# Designing a minibinder for archaeal ribosomal protein eL31

A protein surface that mixes nonpolar and charged groups poses a chemical problem. Covering the nonpolar groups is favorable, but stripping water from the charges costs energy unless they find new partners. Our target, the archaeal large ribosomal subunit protein eL31, presents such a surface where strands lie beside a helix.

Target sequence: MEETEDITEERTYTVPLAKAYLRPPNKRARRAITLLKQFFARHMKPEELIILPEVNEYIFERGMVKPPRKVKIRATKSLEGVVTLYLTY

Starting minibinder, 66 residues: SEEERLARRLVREVRRTMSPAEWRGISNSDFLTAFYKVLKREVGAAEGRAIARRNMRLILRIKAQQ

Modelled complex:
């Protein structure tokens, strides 16, 4: 059962994460998460940003050293300003 | 529903793993990450991902009620 909410905006982005590789190897995946957060703060100006666990799993699936260089995200924004990030292709 | 009953049980399980201060202070994203770890153990990764996607807002509402 899905709860119906007032989604006012839905967009798909390919978010570049390659700059994470400028960090030391063991900190790259965490930097990728930071880059993702910064991207959506800039593009959708959320009151709250919720990153679904599937996105985290994708970024960390090859360990801390080898995050993906980009990630395709479906982002929804609610009337309250809550932006939710879904993994997509 | 069955998924709602499961979600309520697992929210309580996650709450048991942390102090009241930690519970009050946890972000929704960090809570969902902890919740998903427990959910994945219960139903596996594929079903857990589907349940979390379908029920994200319900799960957060249940968390807020605790």
């Amino acid at each position: 059962m899905e709860e119906t909410e007032d989604i006012t905006e839905e967009r798909t982005y390919t978010v570049p994460l390659a700059k994470a590789y400028l960090r030391p190897p063991n900190k790259r995946a965490r930097r990728a998460i930071t880059l993702l957060k910064q991207f959506f703060a800039r593009h959708m100006k959320p009151e709250e940003l919720i990153i679904l666990p599937e996105v985290n799993e994708y970024i960390f699936e090859r360990g801390m050293v080898k995050p993906p260089r980009k990630v395709k995200i479906r982002a929804t924004k609610s009337l309250e300003g809550v932006v939710t990030l879904y993994l997509t292709y | 529903s069955e998924e709602e009953r499961l979600a309520r049980r697992l929210v309580r399980e996650v709450r048991r793993t942390m102090s009241p201060a930690e519970w009050r202070g946890i972000s929704n994203s960090d809570f969902l990450t902890a919740f998903y770890k427990v959910l994945k153990r219960e139903v596996g990764a594929a079903e857990g991902r589907a349940i979390a996607r379908r029920n994200m807002r319900l799960i957060l509402r249940i968390k807020a009620q605790q």

All structures and binding changes here are computed from models of the interface, not measured. Each trial is compared with the baseline, the best design so far. Residues belong to the binder unless labelled as the target's.

## Trial 1: T33→N/K40→Y

T33 and K40 lie in helix 3, but their contacts are unknown because the starting design cannot be placed reliably on the target. If we introduce T33→N/K40→Y, we see looser predicted binding. The variant's placement is also uncertain, so contacts offer no explanation. The starting design remains the baseline.

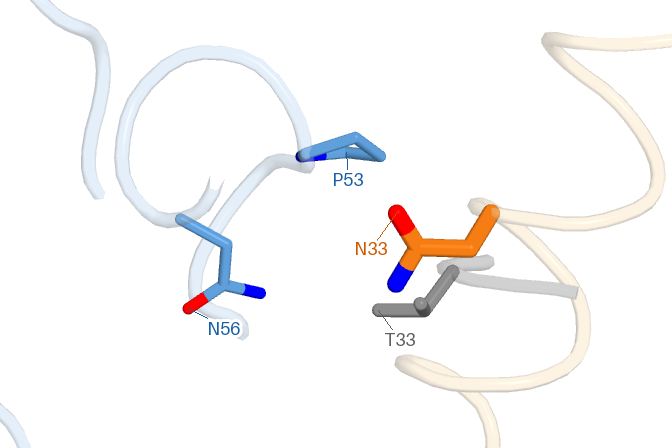
T33→N near target P53 and N56, with the old side chain gray, the new one orange and target residues blue. These views use one predicted model apiece and draw its polar contacts as dashes; only those that persist from model to model count as bonds in the text.

## Trial 2: S1→V/R54→I

S1 begins the chain and R54 sits in helix 4, neither with a known partner. There is reason to expect that S1→V/R54→I makes binding weaker. The added nonpolar side chains bring no dependable pose, and the cause of the loss is unclear. Neither is kept.

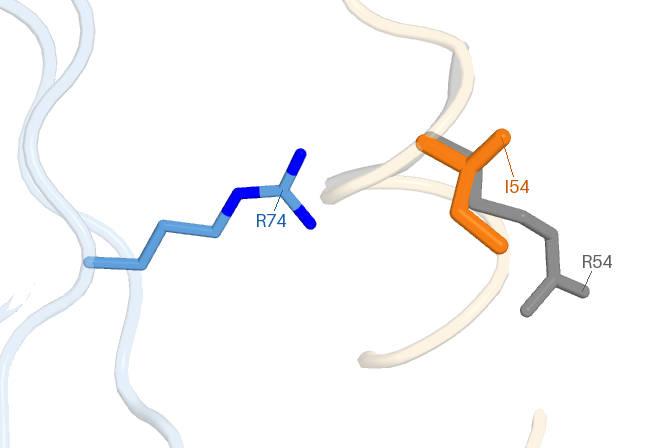
R54→I near target R74, with the old binder laid onto the new pose.

## Trial 3: T33→N/Y36→F

This trial pairs asparagine at position 33 with removal of the Y36 hydroxyl, one turn along helix 3. Neither original residue has defined contacts. For T33→N/Y36→F, the computed verdict is a gain.

A credible pose emerges. N33 rests against target P53 and N56 and hydrogen bonds to the latter, while F36 lies against target P53 and E57. A phenyl ring plausibly suits the nonpolar proline ring and has no hydroxyl to desolvate, although neither substitution is tested alone. Both enter the baseline.

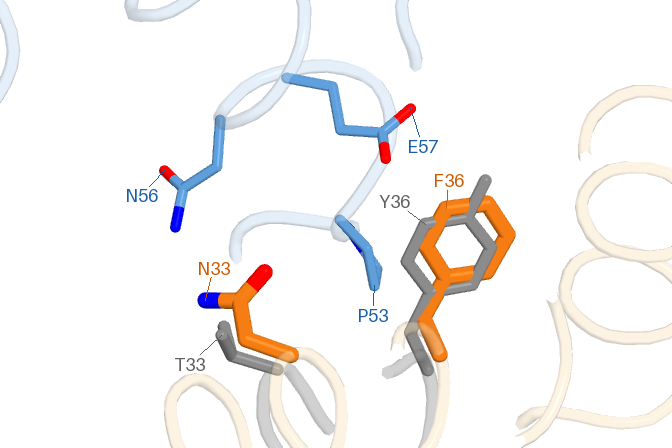
T33→N/Y36→F beside target P53, N56 and E57.

## Trial 4: F36→Q/R57→H

F36 covers target P53 and E57, while R57 in helix 4 leans on target E5. The predicted binding call for F36→Q/R57→H is a loss. The pose becomes uncertain, perhaps because polar glutamine cannot replace the ring's packing, though histidine may contribute. The baseline stands.

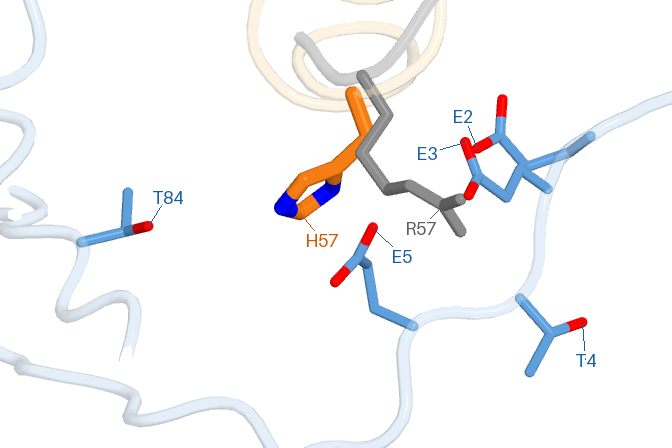
R57→H with target E2, E3, T4, E5 and T84.

## Trial 5: A52→V/R57→A

In helix 4, A52 has no consistent target contact, and R57 lies against target E5. If we introduce A52→V/R57→A, we see much tighter predicted binding.

V52 now grazes target L52 and P53, and A57 only brushes target E5. Valine may extend the nonpolar interface, while alanine may spare the cost of ordering a long, flexible arginine. Such light contacts do not fully explain so large a gain. Both substitutions are carried forward.

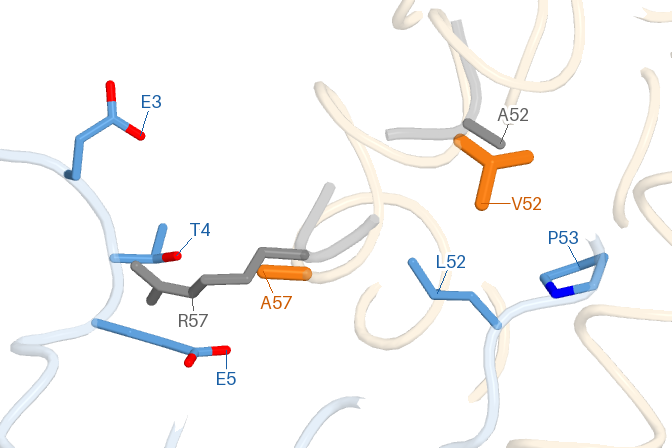
A52→V/R57→A with target E3, T4, E5, L52 and P53.

## Trial 6: R53→V/R61→V

R53 in helix 4 forms a salt bridge with target E54, packs against target Y86 and hydrogen bonds to the backbone of target L87, while lying near the like charge of target R74. R61, further along, has no lasting partner. There is reason to expect that R53→V/R61→V makes binding much weaker.

V53 merely skims target L52, E54 and Y86, V61 remains unengaged, and N33 loses its packing against target N56. Position 53 is the likelier cause, since valine has neither the reach nor the charge of arginine. The baseline keeps both arginines.

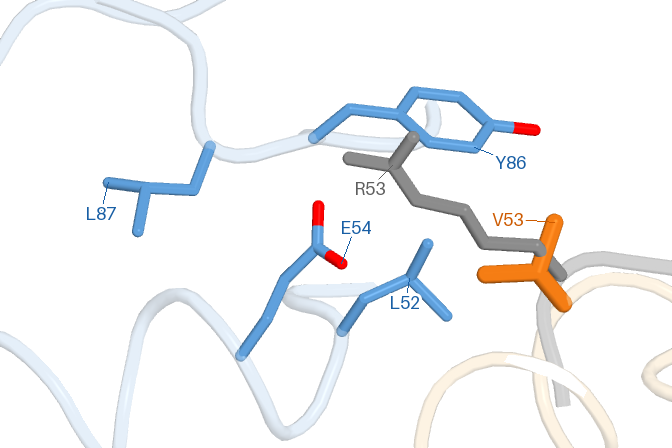
R53→V with target L52, E54, Y86 and L87.

## Trial 7: S29→A/K40→L

In helix 3, S29 hydrogen bonds to the backbone of target I51, and K40 forms a salt bridge with target E57. For S29→A/K40→L, the modelled verdict is a large loss. No reliable pose remains. Neither new side chain can make its predecessor's polar interaction, so either could be responsible, and both are discarded.

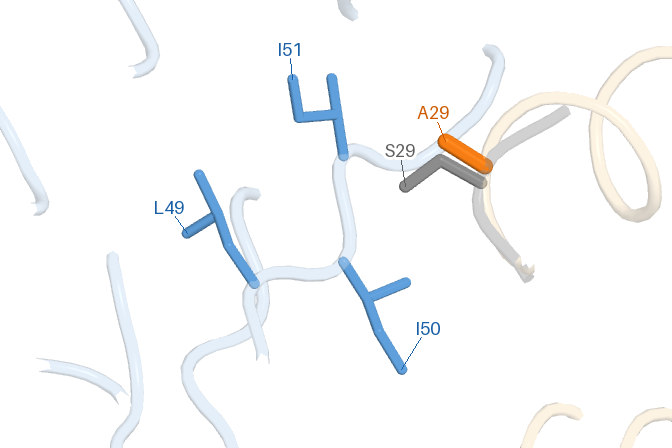
S29→A near target L49, I50 and I51, with the variant laid onto the earlier pose.

## Trial 8: L32→W/A57→P

L32 in helix 3 packs against target P53, while A57 lightly touches target E5. The predicted call for L32→W/A57→P is a large loss. The binder can no longer be placed with confidence. Tryptophan may crowd the interface, and proline, lacking a backbone amide hydrogen, may disrupt helix 4. The baseline is unchanged.

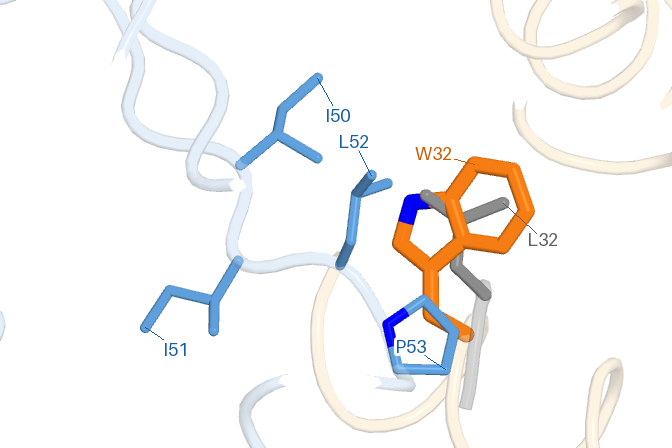
L32→W near target I50, I51, L52 and P53, with the variant laid onto the earlier pose.

## Trial 9: N28→T/R61→N

N28 in helix 3 hydrogen bonds to target E48, whereas R61 makes no persistent contact. If we introduce N28→T/R61→N, predicted binding holds about steady.

T28 preserves the hydrogen bond and adds packing against target I50, N61 finds no partner, and M56 loses its packing against target L52. These small changes may offset one another. Neither substitution is adopted.

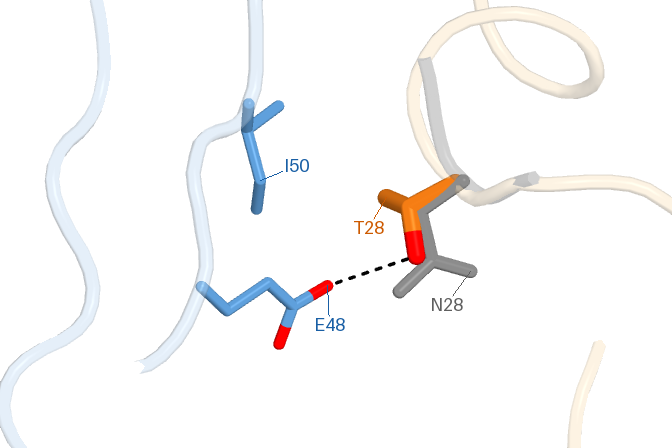
N28→T beside target E48 and I50.

## Trial 10: S29→A/L32→I

S29 bonds to the backbone of target I51, and L32 rests on target P53. There is reason to expect that S29→A/L32→I makes binding much weaker. The pose is again undefined. S29→A is shared with trial 7, suggesting that the serine hydroxyl matters, although a second substitution accompanies it each time. We keep the baseline.

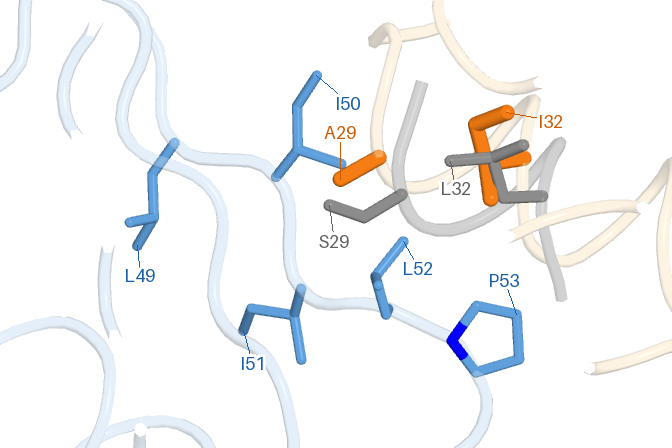
S29→A/L32→I with target L49, I50, I51, L52 and P53.

## Trial 11: N28→K/L32→M

The baseline offers N28 to target E48 and L32 to target P53. For N28→K/L32→M, the computed verdict is roughly neutral.

K28 forms a salt bridge with target E48 and lies along target E48 and I50, while M32 maintains the proline contact. The new ion pair may only repay its desolvation cost, and flexible methionine appears to stand in for leucine. The baseline stays as it is.

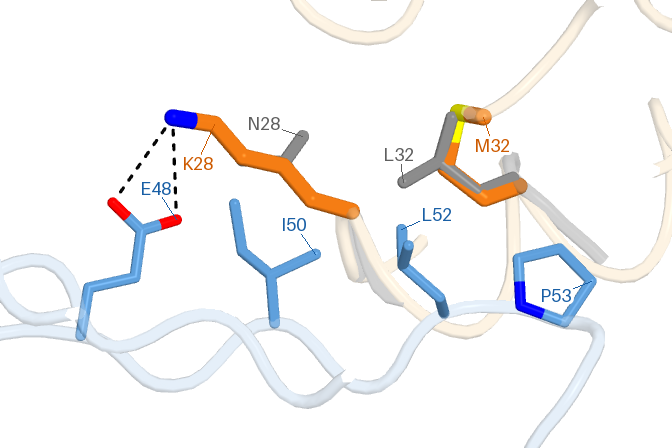
N28→K/L32→M with target E48, I50, L52 and P53.

## Trial 12: R53→K/L60→Y

R53 engages target E54, Y86 and the L87 backbone, while L60 in helix 4 just reaches target I50. The predicted binding call for R53→K/L60→Y is a large loss. No trustworthy pose survives. Lysine retains the charge but lacks arginine's flat, hydrogen-bonding guanidinium group, which may matter here. Alternatively, tyrosine may fit poorly at position 60. Neither is retained.

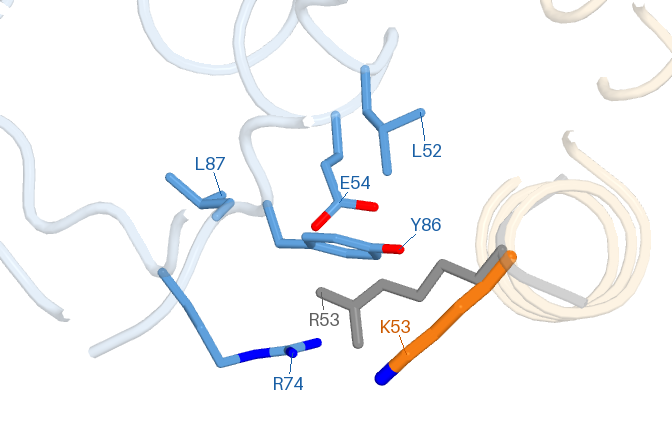
R53→K near target L52, E54, R74, Y86 and L87, with the variant laid onto the earlier pose.

## Trial 13: R53→V/L60→Y

We again replace R53, the partner of target E54, and L60, which grazes target I50. If we introduce R53→V/L60→Y, we see much looser predicted binding. The placement is unresolved. Arginine's removal is common to trials 6, 12 and 13, making it the simplest explanation, though tyrosine is not cleared. The baseline holds.

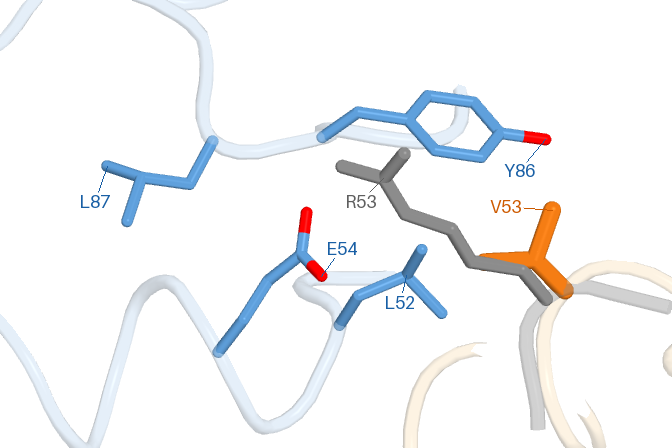
R53→V beside target L52, E54, Y86 and L87.

## Trial 14: K40→N/R61→Y

K40 pairs with target E57, and R61 has no regular contact. There is reason to expect that K40→N/R61→Y makes binding weaker. N40 scarcely reaches target E57, and Y61 gains no stable partner. The lost salt bridge is the likely reason, consistent with the leucine variant in trial 7. Both substitutions are set aside.

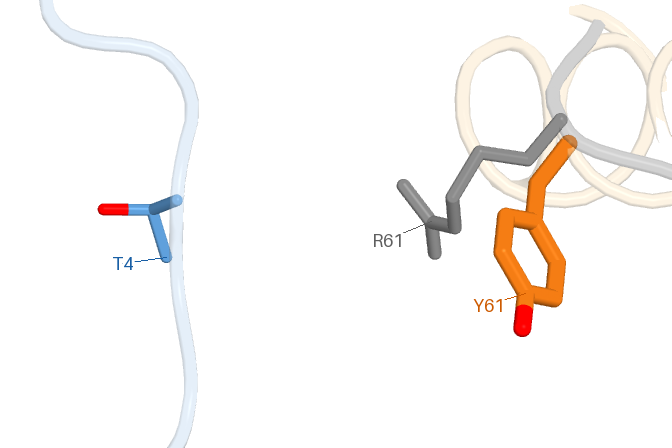
R61→Y with target T4.

## Trial 15: N28→R/N33→V

N28 hydrogen bonds to target E48, while N33 packs against target P53 and N56 and bonds to the latter. For N28→R/N33→V, the modelled verdict is a large loss.

The binder adopts a different pose, with V33 against target L79 and G81 and R28 lacking a steady partner. Because position 28 accepts threonine and lysine in other trials, loss of the N33 amide is the more plausible cause. The baseline is retained.

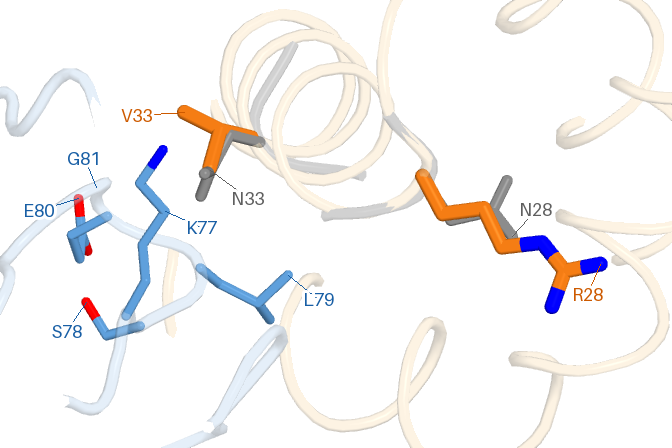
N28→R/N33→V with target K77, S78, L79, E80 and G81, with the old binder laid onto the new pose.

## Trial 16: L32→I/R49→K

L32 rests on target P53. R49 in helix 4 packs against target E54 and forms a salt bridge with target E57. The predicted binding call for L32→I/R49→K is a gain.

I32 lightly touches target I50, I51 and P53, and K49 keeps the packing against target E54 without the salt bridge. N33 gains a hydrogen bond to the backbone of target I51 while losing its packing against target N56. Helix 3 may sit better against the target's strand, but neither substitution can take sole credit. Both join the baseline. Isoleucine's acceptance here also strengthens the case against S29→A in trial 10.

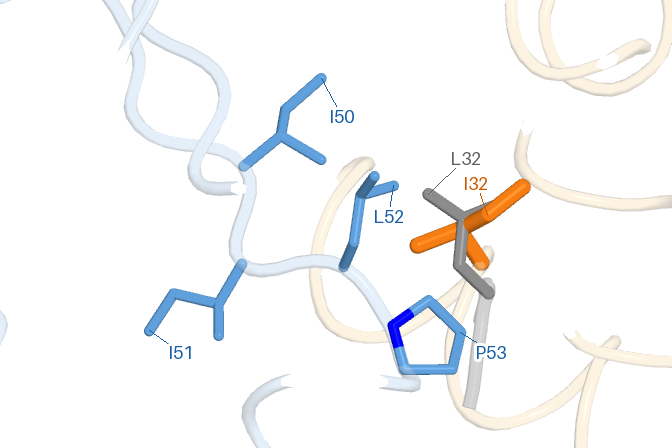
L32→I with target I50, I51, L52 and P53.

## The resulting design: L32→I/T33→N/Y36→F/R49→K/A52→V/R57→A

The best design combines the substitutions of trials 3, 5 and 16. It has a confidently modelled interface and is predicted to bind far better than the starting design.

Final sequence: SEEERLARRLVREVRRTMSPAEWRGISNSDFINAFFKVLKREVGAAEGKAIVRRNMALILRIKAQQ

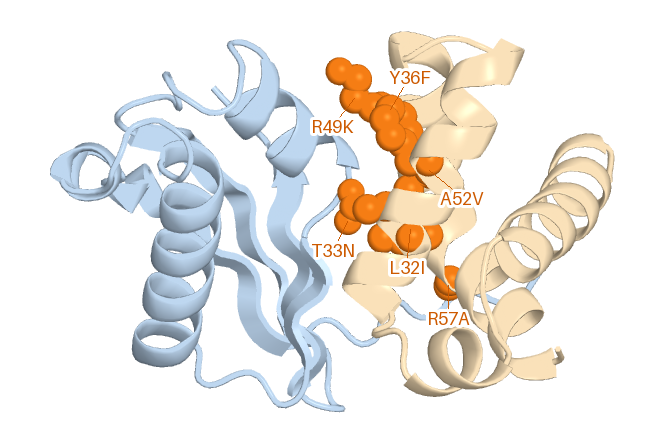
The final complex, with the target pale blue, the binder pale orange and side chains that differ from the start as orange spheres.

The predictions favor a nonpolar center surrounded by well-placed polar partners. Aromatic F36 and compact V52 cover target P53, while flexible M56 packs against target I50, L52 and T84. A small hydroxyl at position 29 and an amide at 33 hydrogen bond to the backbone of target I51, with N33 also bonding to target N56. Long, positive side chains meet the target's acidic helix: K40 pairs with target E57, R53 pairs with target E54 while resting on target Y86, and K49 lies against target E54.

There is some latitude at position 28, where asparagine, threonine or lysine can meet target E48, and at 32, which accepts medium-sized nonpolar residues. Although paired substitutions leave individual effects uncertain, the predictions argue against removing the polar groups of S29 or N33, the ring of F36, the charge of K40 or the arginine at 53. They also suggest avoiding bulky rings at 32 and 60, and proline within helix 4.